Supplementary Note: Computed Substitutions in a Nanobody Against a Bacterial DUF4288 Domain-Containing Protein

Target, a bacterial DUF4288 domain-containing protein: MNSYSVRCIFEVPKEHSNKSAFLYEERITIWRAKDIDEAIDKAAEEAEIYADSNSLSYTGLAQAYWMFTKTDLDGVEVFSLMRESGLKTDDYLDAFFSTGNERQKGMDLPEPL
Starting nanobody: QVQLVESGGGLVQAGGSLRLSCAASGRIDNILITGWFRQAPGKERESVAAIINGDDSTHYADSVKGRFTISRDNSKNTVYLQMNSLKPEDTAVYYCAALVLLSDSSGDMRIYWGQGTQVTVSS

The target belongs to a family named for a domain of unknown function. Structures and binding effects alike are computed here; plausible as they may be, they are predictions, not measurements. Residues are numbered sequentially along each chain as shown, not by an antibody scheme.

The site on the target combines strand residues (Ser5, Arg7, Ile28, Ile30, Tyr65, Val76, Glu77, Val78 and Phe79) with loop residues (Met67, Thr69, Lys70, Thr71, Asp72 and Leu73). It is largely hydrophobic, with charged groups among the greasy ones. In the starting model, the nanobody's CDR1 places Leu32 against target Phe79 and Ile33 against Ile30 and Val78. From CDR2, Ile52 covers Val76 and Val78, while His59 meets Leu73 and Val76. In CDR3, Leu99, Leu101, Met109 and Ile111 supply hydrophobic contacts, and the backbone of Gly107 hydrogen-bonds to Arg7. Framework residues Glu44 and Ser47 add a salt bridge with Lys70 and a hydrogen bond to Asp72. This starting nanobody is the first "best design so far".

Variant 1. The substitutions are arginine in place of Leu32 (CDR1) and leucine in place of Ile111 (CDR3). Together they are predicted to be severely harmful, and the starting design is kept. Leu32 packs on target Phe79, and Ile111 on Met67 and Thr69; the model places neither replacement reliably. A positive charge probably suits the greasy surface at Phe79 poorly, but the pair does not show which substitution does the damage.

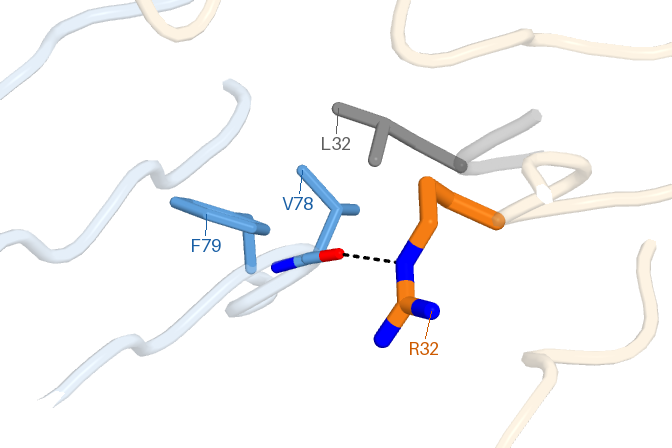
Close-up of arginine in place of Leu32, with the old side chain gray, the new one orange, and target residues Val78 and Phe79 blue. The close-ups each come from a single predicted structure, whose polar contacts are dashed; the text counts only contacts that most of the models share.

Variant 2. Histidine in place of Gly107, in CDR3, is predicted to be neutral, so the best design so far stands. Glycine offers target Arg7 a backbone hydrogen bond, which histidine retains while its ring also packs on Phe97. The added contact brings no computed gain, perhaps because the backbone bond already does the main work here.

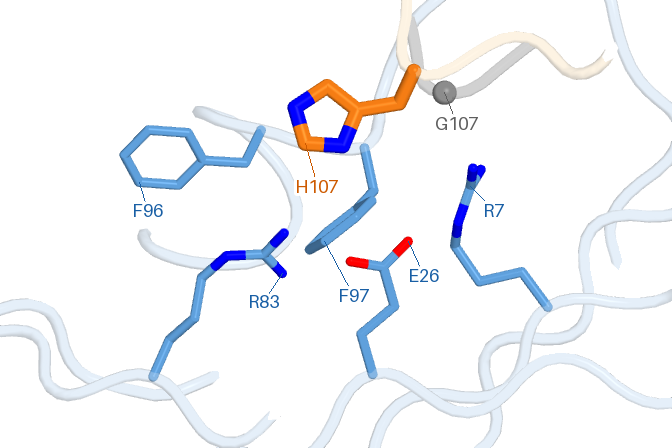
Close-up of histidine in place of Gly107, near target residues Arg7, Phe96 and Phe97.

Variant 3. With alanine in place of Leu101, in CDR3, computed binding goes down plainly; the substitution is not kept. Leu101 packs on target Ile28 and Phe79, whereas the alanine has no dependable modelled position. The likely reason is size: alanine is too small to fill leucine's hydrophobic role.

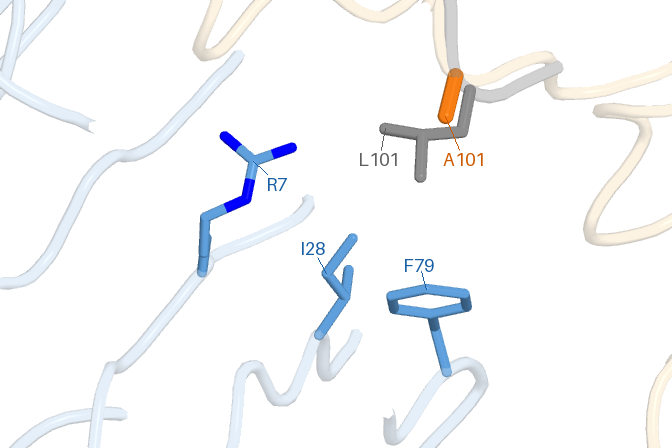
Close-up of alanine in place of Leu101, near target residues Arg7, Ile28 and Phe79.

Variant 4. Valine in place of Ile52 (CDR2) and asparagine in place of Gly107 (CDR3) are, as a pair, predicted to be harmless but no improvement, and neither is carried forward. Ile52 packs on target Val76 and Val78; the shorter valine keeps only Val78. Asn107 retains the backbone bond to Arg7, adds one to Tyr65, and uses its side chain to hydrogen-bond to the backbone of Phe96. Loss and gain may offset each other.

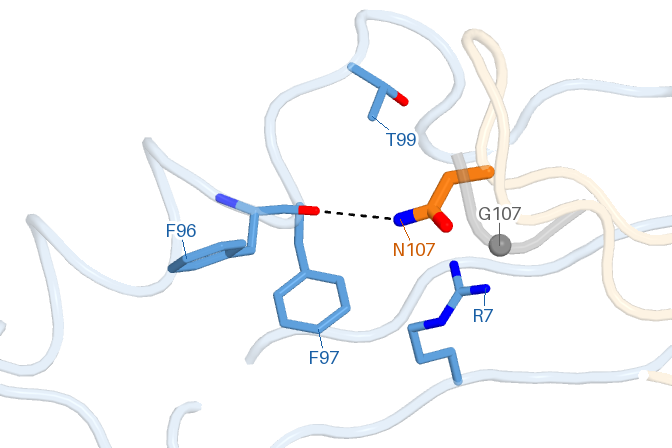
Close-up of asparagine in place of Gly107, near target residues Arg7, Phe96, Phe97 and Thr99.

Variant 5. Aspartate in place of Ser106 and methionine in place of Ile111, both in CDR3, leave computed binding about level, and the best design so far is unchanged. Position 106 lies only at the fringe of target Tyr65 and Thr99 with either residue. Met111 keeps Thr69 but gives up Met67, while the backbone of Gly107 gains a hydrogen bond to Tyr65. Methionine is still hydrophobic, which may be why the change is tolerated.

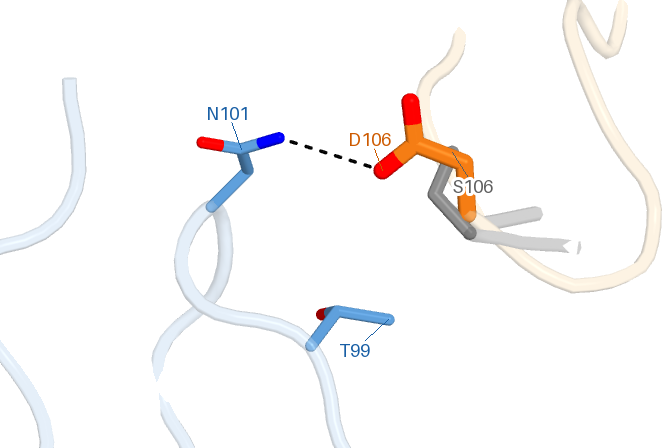
Close-up of aspartate in place of Ser106, near target residues Thr99 and Asn101.

Variant 6. Leucine in place of Ile33, in CDR1, is predicted to be beneficial, and Leu33 is carried into the new best design. Ile33 packs on target Ile30 and Val78; Leu33 only grazes these and Leu73. Its neighbour Leu32, however, now packs on Val78 as well as Phe79. The benefit may therefore come through that neighbour, since leucine and isoleucine are equally hydrophobic.

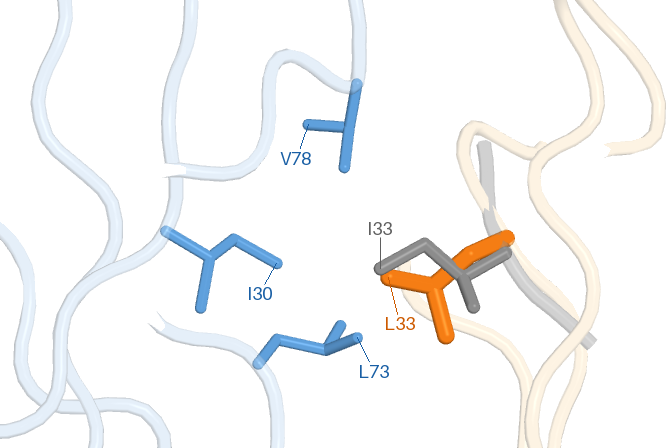
Close-up of leucine in place of Ile33, near target residues Ile30, Leu73 and Val78.

Variant 7. Leucine in place of Ile52, in CDR2, is predicted to be harmful, and isoleucine is retained. Both residues pack on target Val76 and Val78, so the listed contacts do not explain the drop.

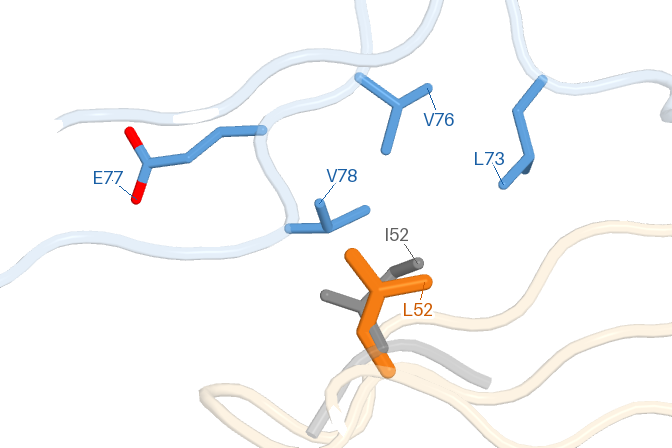
Close-up of leucine in place of Ile52, near target residues Leu73, Val76, Glu77 and Val78.

Variant 8. Alanine in place of Ser105 and threonine in place of Ser106, neighbours in CDR3, are together predicted to be deleterious and are set aside. The two serines make only slight contact with target Phe96 and, for Ser106, Tyr65. In the variant, the backbones of Asp104 and Ala105 hydrogen-bond to Arg7, and that of Thr106 to Tyr65. Elsewhere, Glu44 loses its salt bridge with Lys70, and the backbone of Ala61 its hydrogen bond to Asp72. Losing the charge pairing may outweigh the new bonds, though neither substitution is isolated.

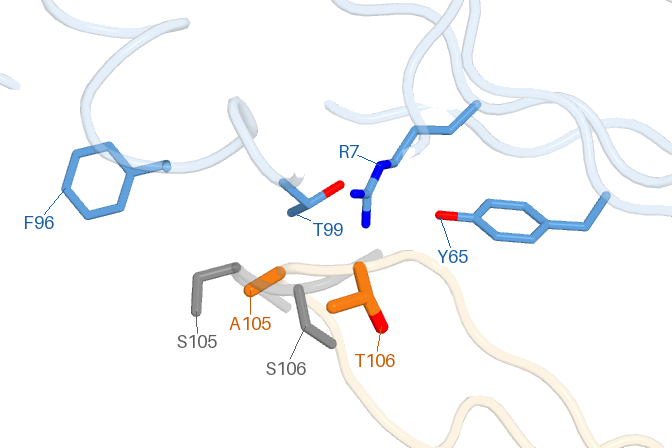
Close-up of alanine in place of Ser105 and threonine in place of Ser106, near target residues Arg7, Tyr65, Phe96 and Thr99.

Variant 9. Aspartate in place of Ile52, in CDR2, sends computed binding down sharply, and Ile52 stays. Isoleucine packs on target Val76 and Val78, while the aspartate has no trustworthy placement. A negative charge facing two valines is a probable cause, as it cannot replace hydrophobic packing.

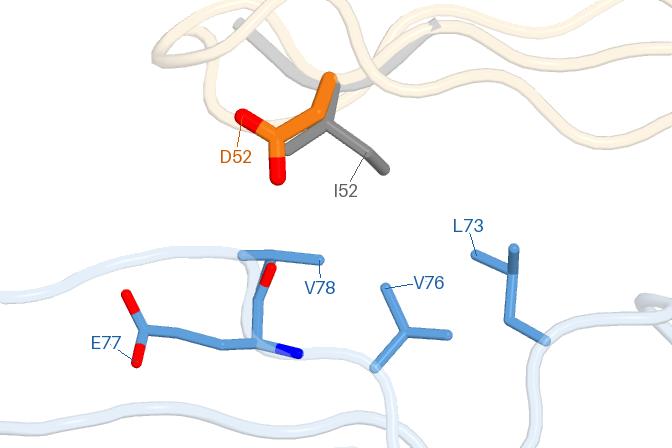
Close-up of aspartate in place of Ile52, laid onto the earlier design's pose, near target residues Leu73, Val76, Glu77 and Val78.

Variant 10. Phenylalanine in place of Leu32 (CDR1) and glutamate in place of Asp104 (CDR3) form a pair predicted to be severely deleterious; both are dropped. Leu32 packs on target Val78 and Phe79, and Asp104 sits loosely near Arg7, Glu26 and Arg83. Neither new residue is modelled with confidence. Glutamate preserves the charge and phenylalanine the hydrophobicity, so bulk may be the problem, but the pair cannot say at which position.

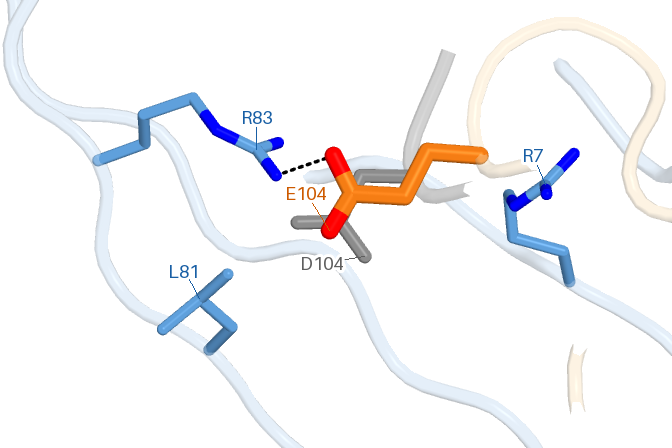
Close-up of glutamate in place of Asp104, near target residues Arg7, Leu81 and Arg83.

Variant 11. Lysine in place of Leu32 (CDR1) and alanine in place of Gly107 (CDR3) are jointly predicted to be very harmful, leaving the best design so far intact. Leu32 packs on target Val78 and Phe79, and the backbone of Gly107 hydrogen-bonds to Arg7 and Tyr65; the variant's model supports no firm contact at either position. Placing lysine's charge against a hydrophobic patch is a likely contributor, although alanine's share is unknown.

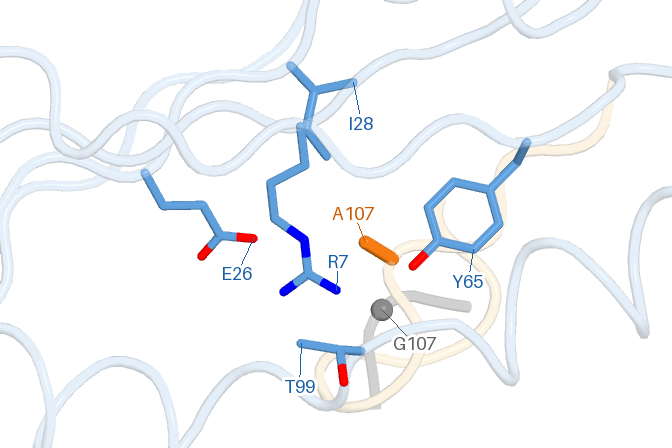
Close-up of alanine in place of Gly107, near target residues Arg7, Glu26, Ile28, Tyr65 and Thr99.

Variant 12. Aspartate in place of Ser106, in CDR3, this time alone, is predicted to be neutral and is not adopted. Serine makes marginal contact with target Tyr65 and Phe96, aspartate with Arg7 and Tyr65. With so little contact before or after, a small effect is unsurprising.

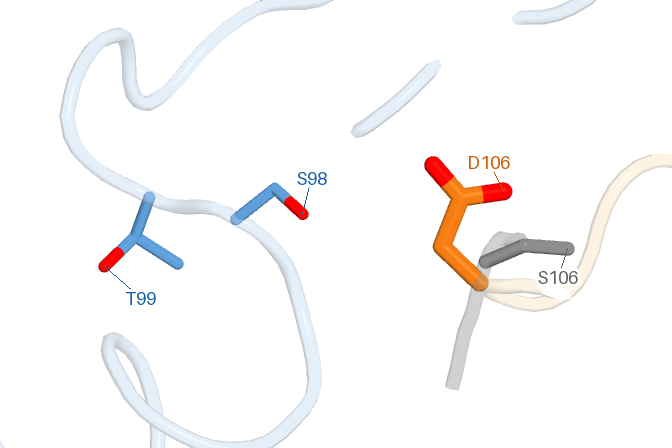
Close-up of aspartate in place of Ser106, near target residues Ser98 and Thr99.

Variant 13. Phenylalanine in place of Leu32 (CDR1) and asparagine in place of Ser106 (CDR3) bring a large computed loss, and neither is kept. Phe32 still packs on target Phe79 but no longer on Val78. Asn106 remains peripheral, near Arg7, Tyr65 and Phe96, and the Ala61 backbone bond to Asp72 disappears. The lost Val78 packing may matter most, but the two substitutions are not separated.

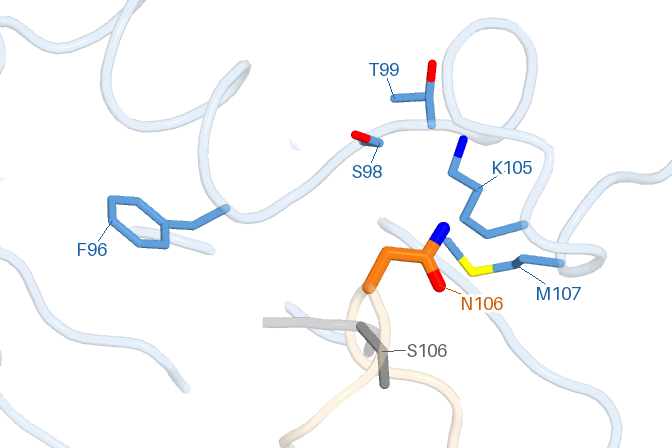
Close-up of asparagine in place of Ser106, near target residues Phe96, Ser98, Thr99, Lys105 and Met107.

Variant 14. Tryptophan in place of Asp104, in CDR3, is predicted to be harmful, so aspartate remains. Asp104 lies loosely near target Arg7, Glu26 and Arg83. Trp104 packs on Phe79, and its backbone and that of Ser105 hydrogen-bond to Arg7, while Ala61 loses its backbone bond to Asp72. Despite the gains, the variant gives up a negative charge close to two arginines, which may be the cost.

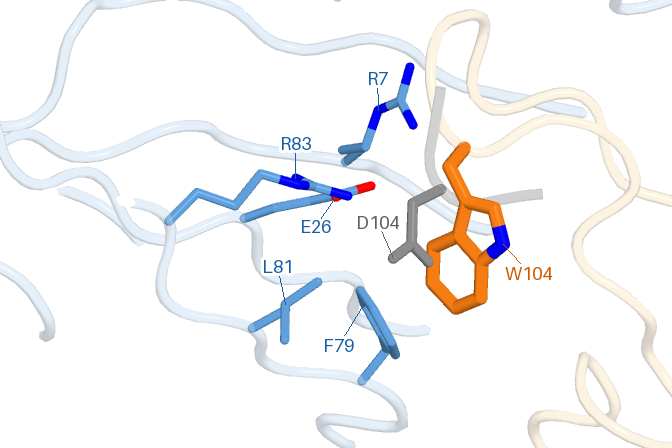
Close-up of tryptophan in place of Asp104, near target residues Arg7, Glu26, Phe79, Leu81 and Arg83.

Variant 15. Serine in place of Asp104 also takes computed binding down, and the best design so far is retained. Ser104 forms a backbone hydrogen bond to target Arg7 and another hydrogen bond to Arg83, yet the Ala61 bond to Asp72 is lost. Serine is polar but uncharged, so the missing negative charge is again a reasonable suspect.

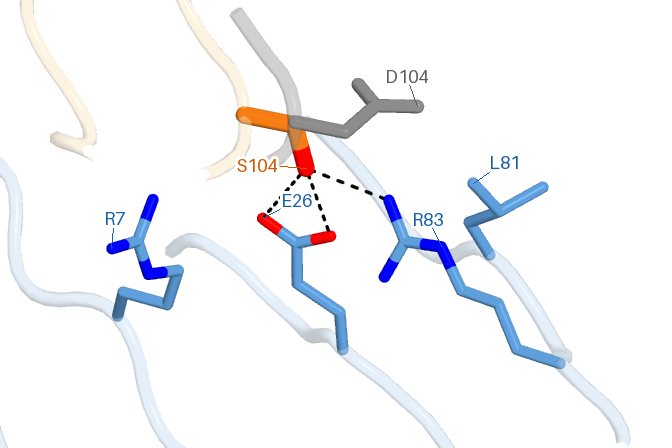
Close-up of serine in place of Asp104, near target residues Arg7, Glu26, Leu81 and Arg83.

Variant 16. Asparagine in place of Ser103, in CDR3, is predicted to make no real difference and is not carried forward. Neither residue holds a lasting contact with the target, which fits the flat result. The Ala61 backbone bond to Asp72 is absent here too, without a computed penalty.

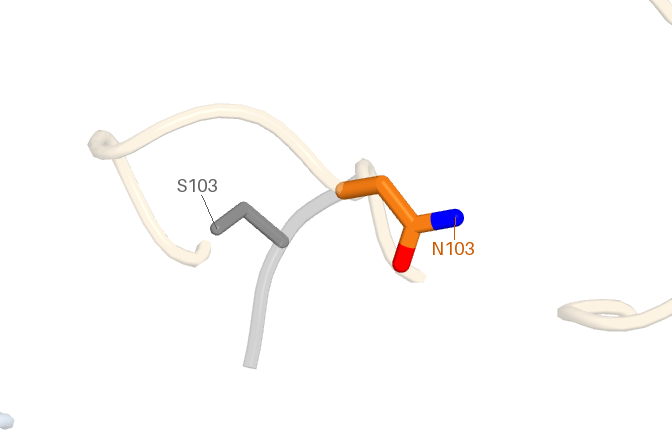
Close-up of asparagine in place of Ser103, with no target residue close enough to be drawn.

Variant 17. Isoleucine in place of Gly54 (CDR2) and isoleucine in place of Met109 (CDR3) are together predicted to be helpful, and both enter the new best design. Gly54 has no stable contact, whereas Ile54 packs on target Glu77 and Val78. Ile109 keeps methionine's contacts with Ser5, Ile28 and Tyr65. The added hydrophobic surface at position 54 is a plausible source of the gain, but the pair does not prove it.

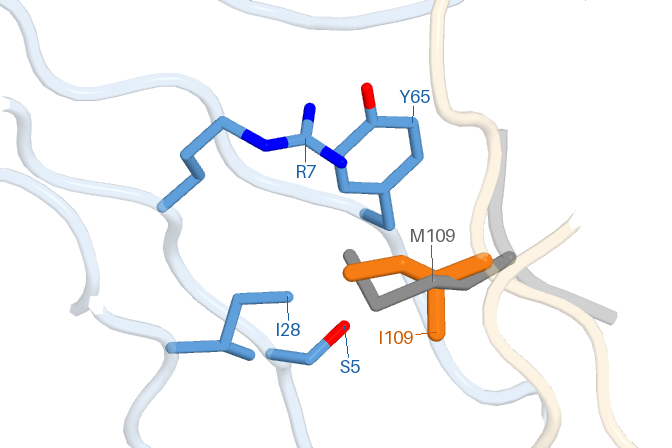
Close-up of isoleucine in place of Met109, near target residues Ser5, Arg7, Ile28 and Tyr65.

Variant 18. With phenylalanine in place of Leu99, in CDR3, computed binding goes up, and Phe99 joins the best design. Leu99 packs on target Ile30 and Met67; Phe99 packs on Met67 and Thr71. Around it, Ile111 regains packing on Thr69 and the Ser106 backbone bonds to Tyr65, while Phe37 and Ser47 lose packing on Thr71 and Gly107 its backbone bond to Arg7. The larger aromatic side chain may simply cover more of the surface.

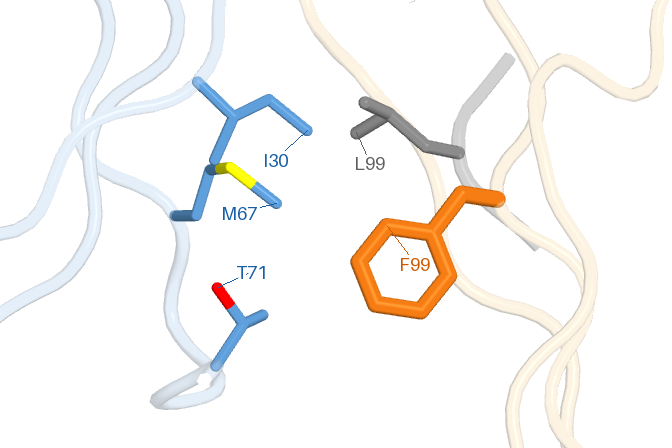
Close-up of phenylalanine in place of Leu99, near target residues Ile30, Met67 and Thr71.

The overall best design carries Leu33, Ile54, Phe99 and Ile109, and is predicted to bind far better than the starting nanobody.

Final nanobody: QVQLVESGGGLVQAGGSLRLSCAASGRIDNILLTGWFRQAPGKERESVAAIINIDDSTHYADSVKGRFTISRDNSKNTVYLQMNSLKPEDTAVYYCAAFVLLSDSSGDIRIYWGQGTQVTVSS

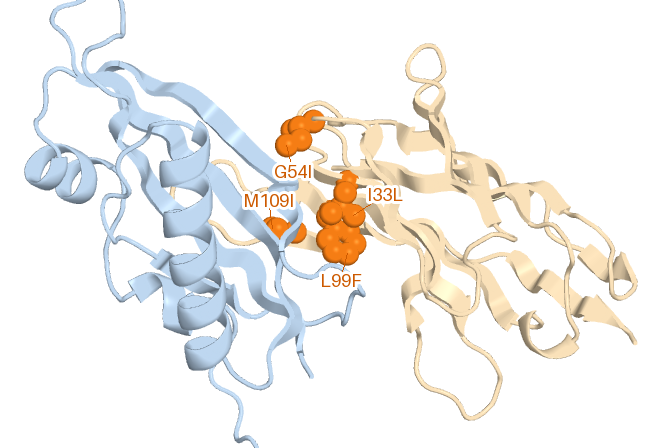
The whole final complex, with the target pale blue, the binder pale orange, and the side chains that differ from the start shown as orange spheres.

What this target wants from a binder, according to these predictions, is a broad hydrophobic face. In CDR2, position 52 favors isoleucine against target Val76 and Val78: leucine is predicted to be worse and aspartate much worse, while valine is tolerated alongside Asn107. Isoleucine at 54 appears to extend this patch, though it is tested only with Ile109. In CDR3, the predictions favor phenylalanine at 99 for Met67 and Thr71, and a side chain larger than alanine at 101 for Ile28 and Phe79. Position 111 seems to accept methionine as well as isoleucine.

In CDR1, leucine is favored at 33. Leucine also looks best at 32, against Val78 and Phe79, since arginine, lysine and phenylalanine all accompany large predicted losses, but always beside a second substitution. Near Arg7 and Arg83, the predictions favor keeping aspartate at 104; glutamate there is never tested alone. Positions 103, 106 and 107 offer less leverage: asparagine at 103, aspartate at 106 and histidine at 107 are each predicted to be neutral. The main things to avoid are charge within the hydrophobic face, shortened side chains at its core, and the assumption that an extra hydrogen bond must improve binding.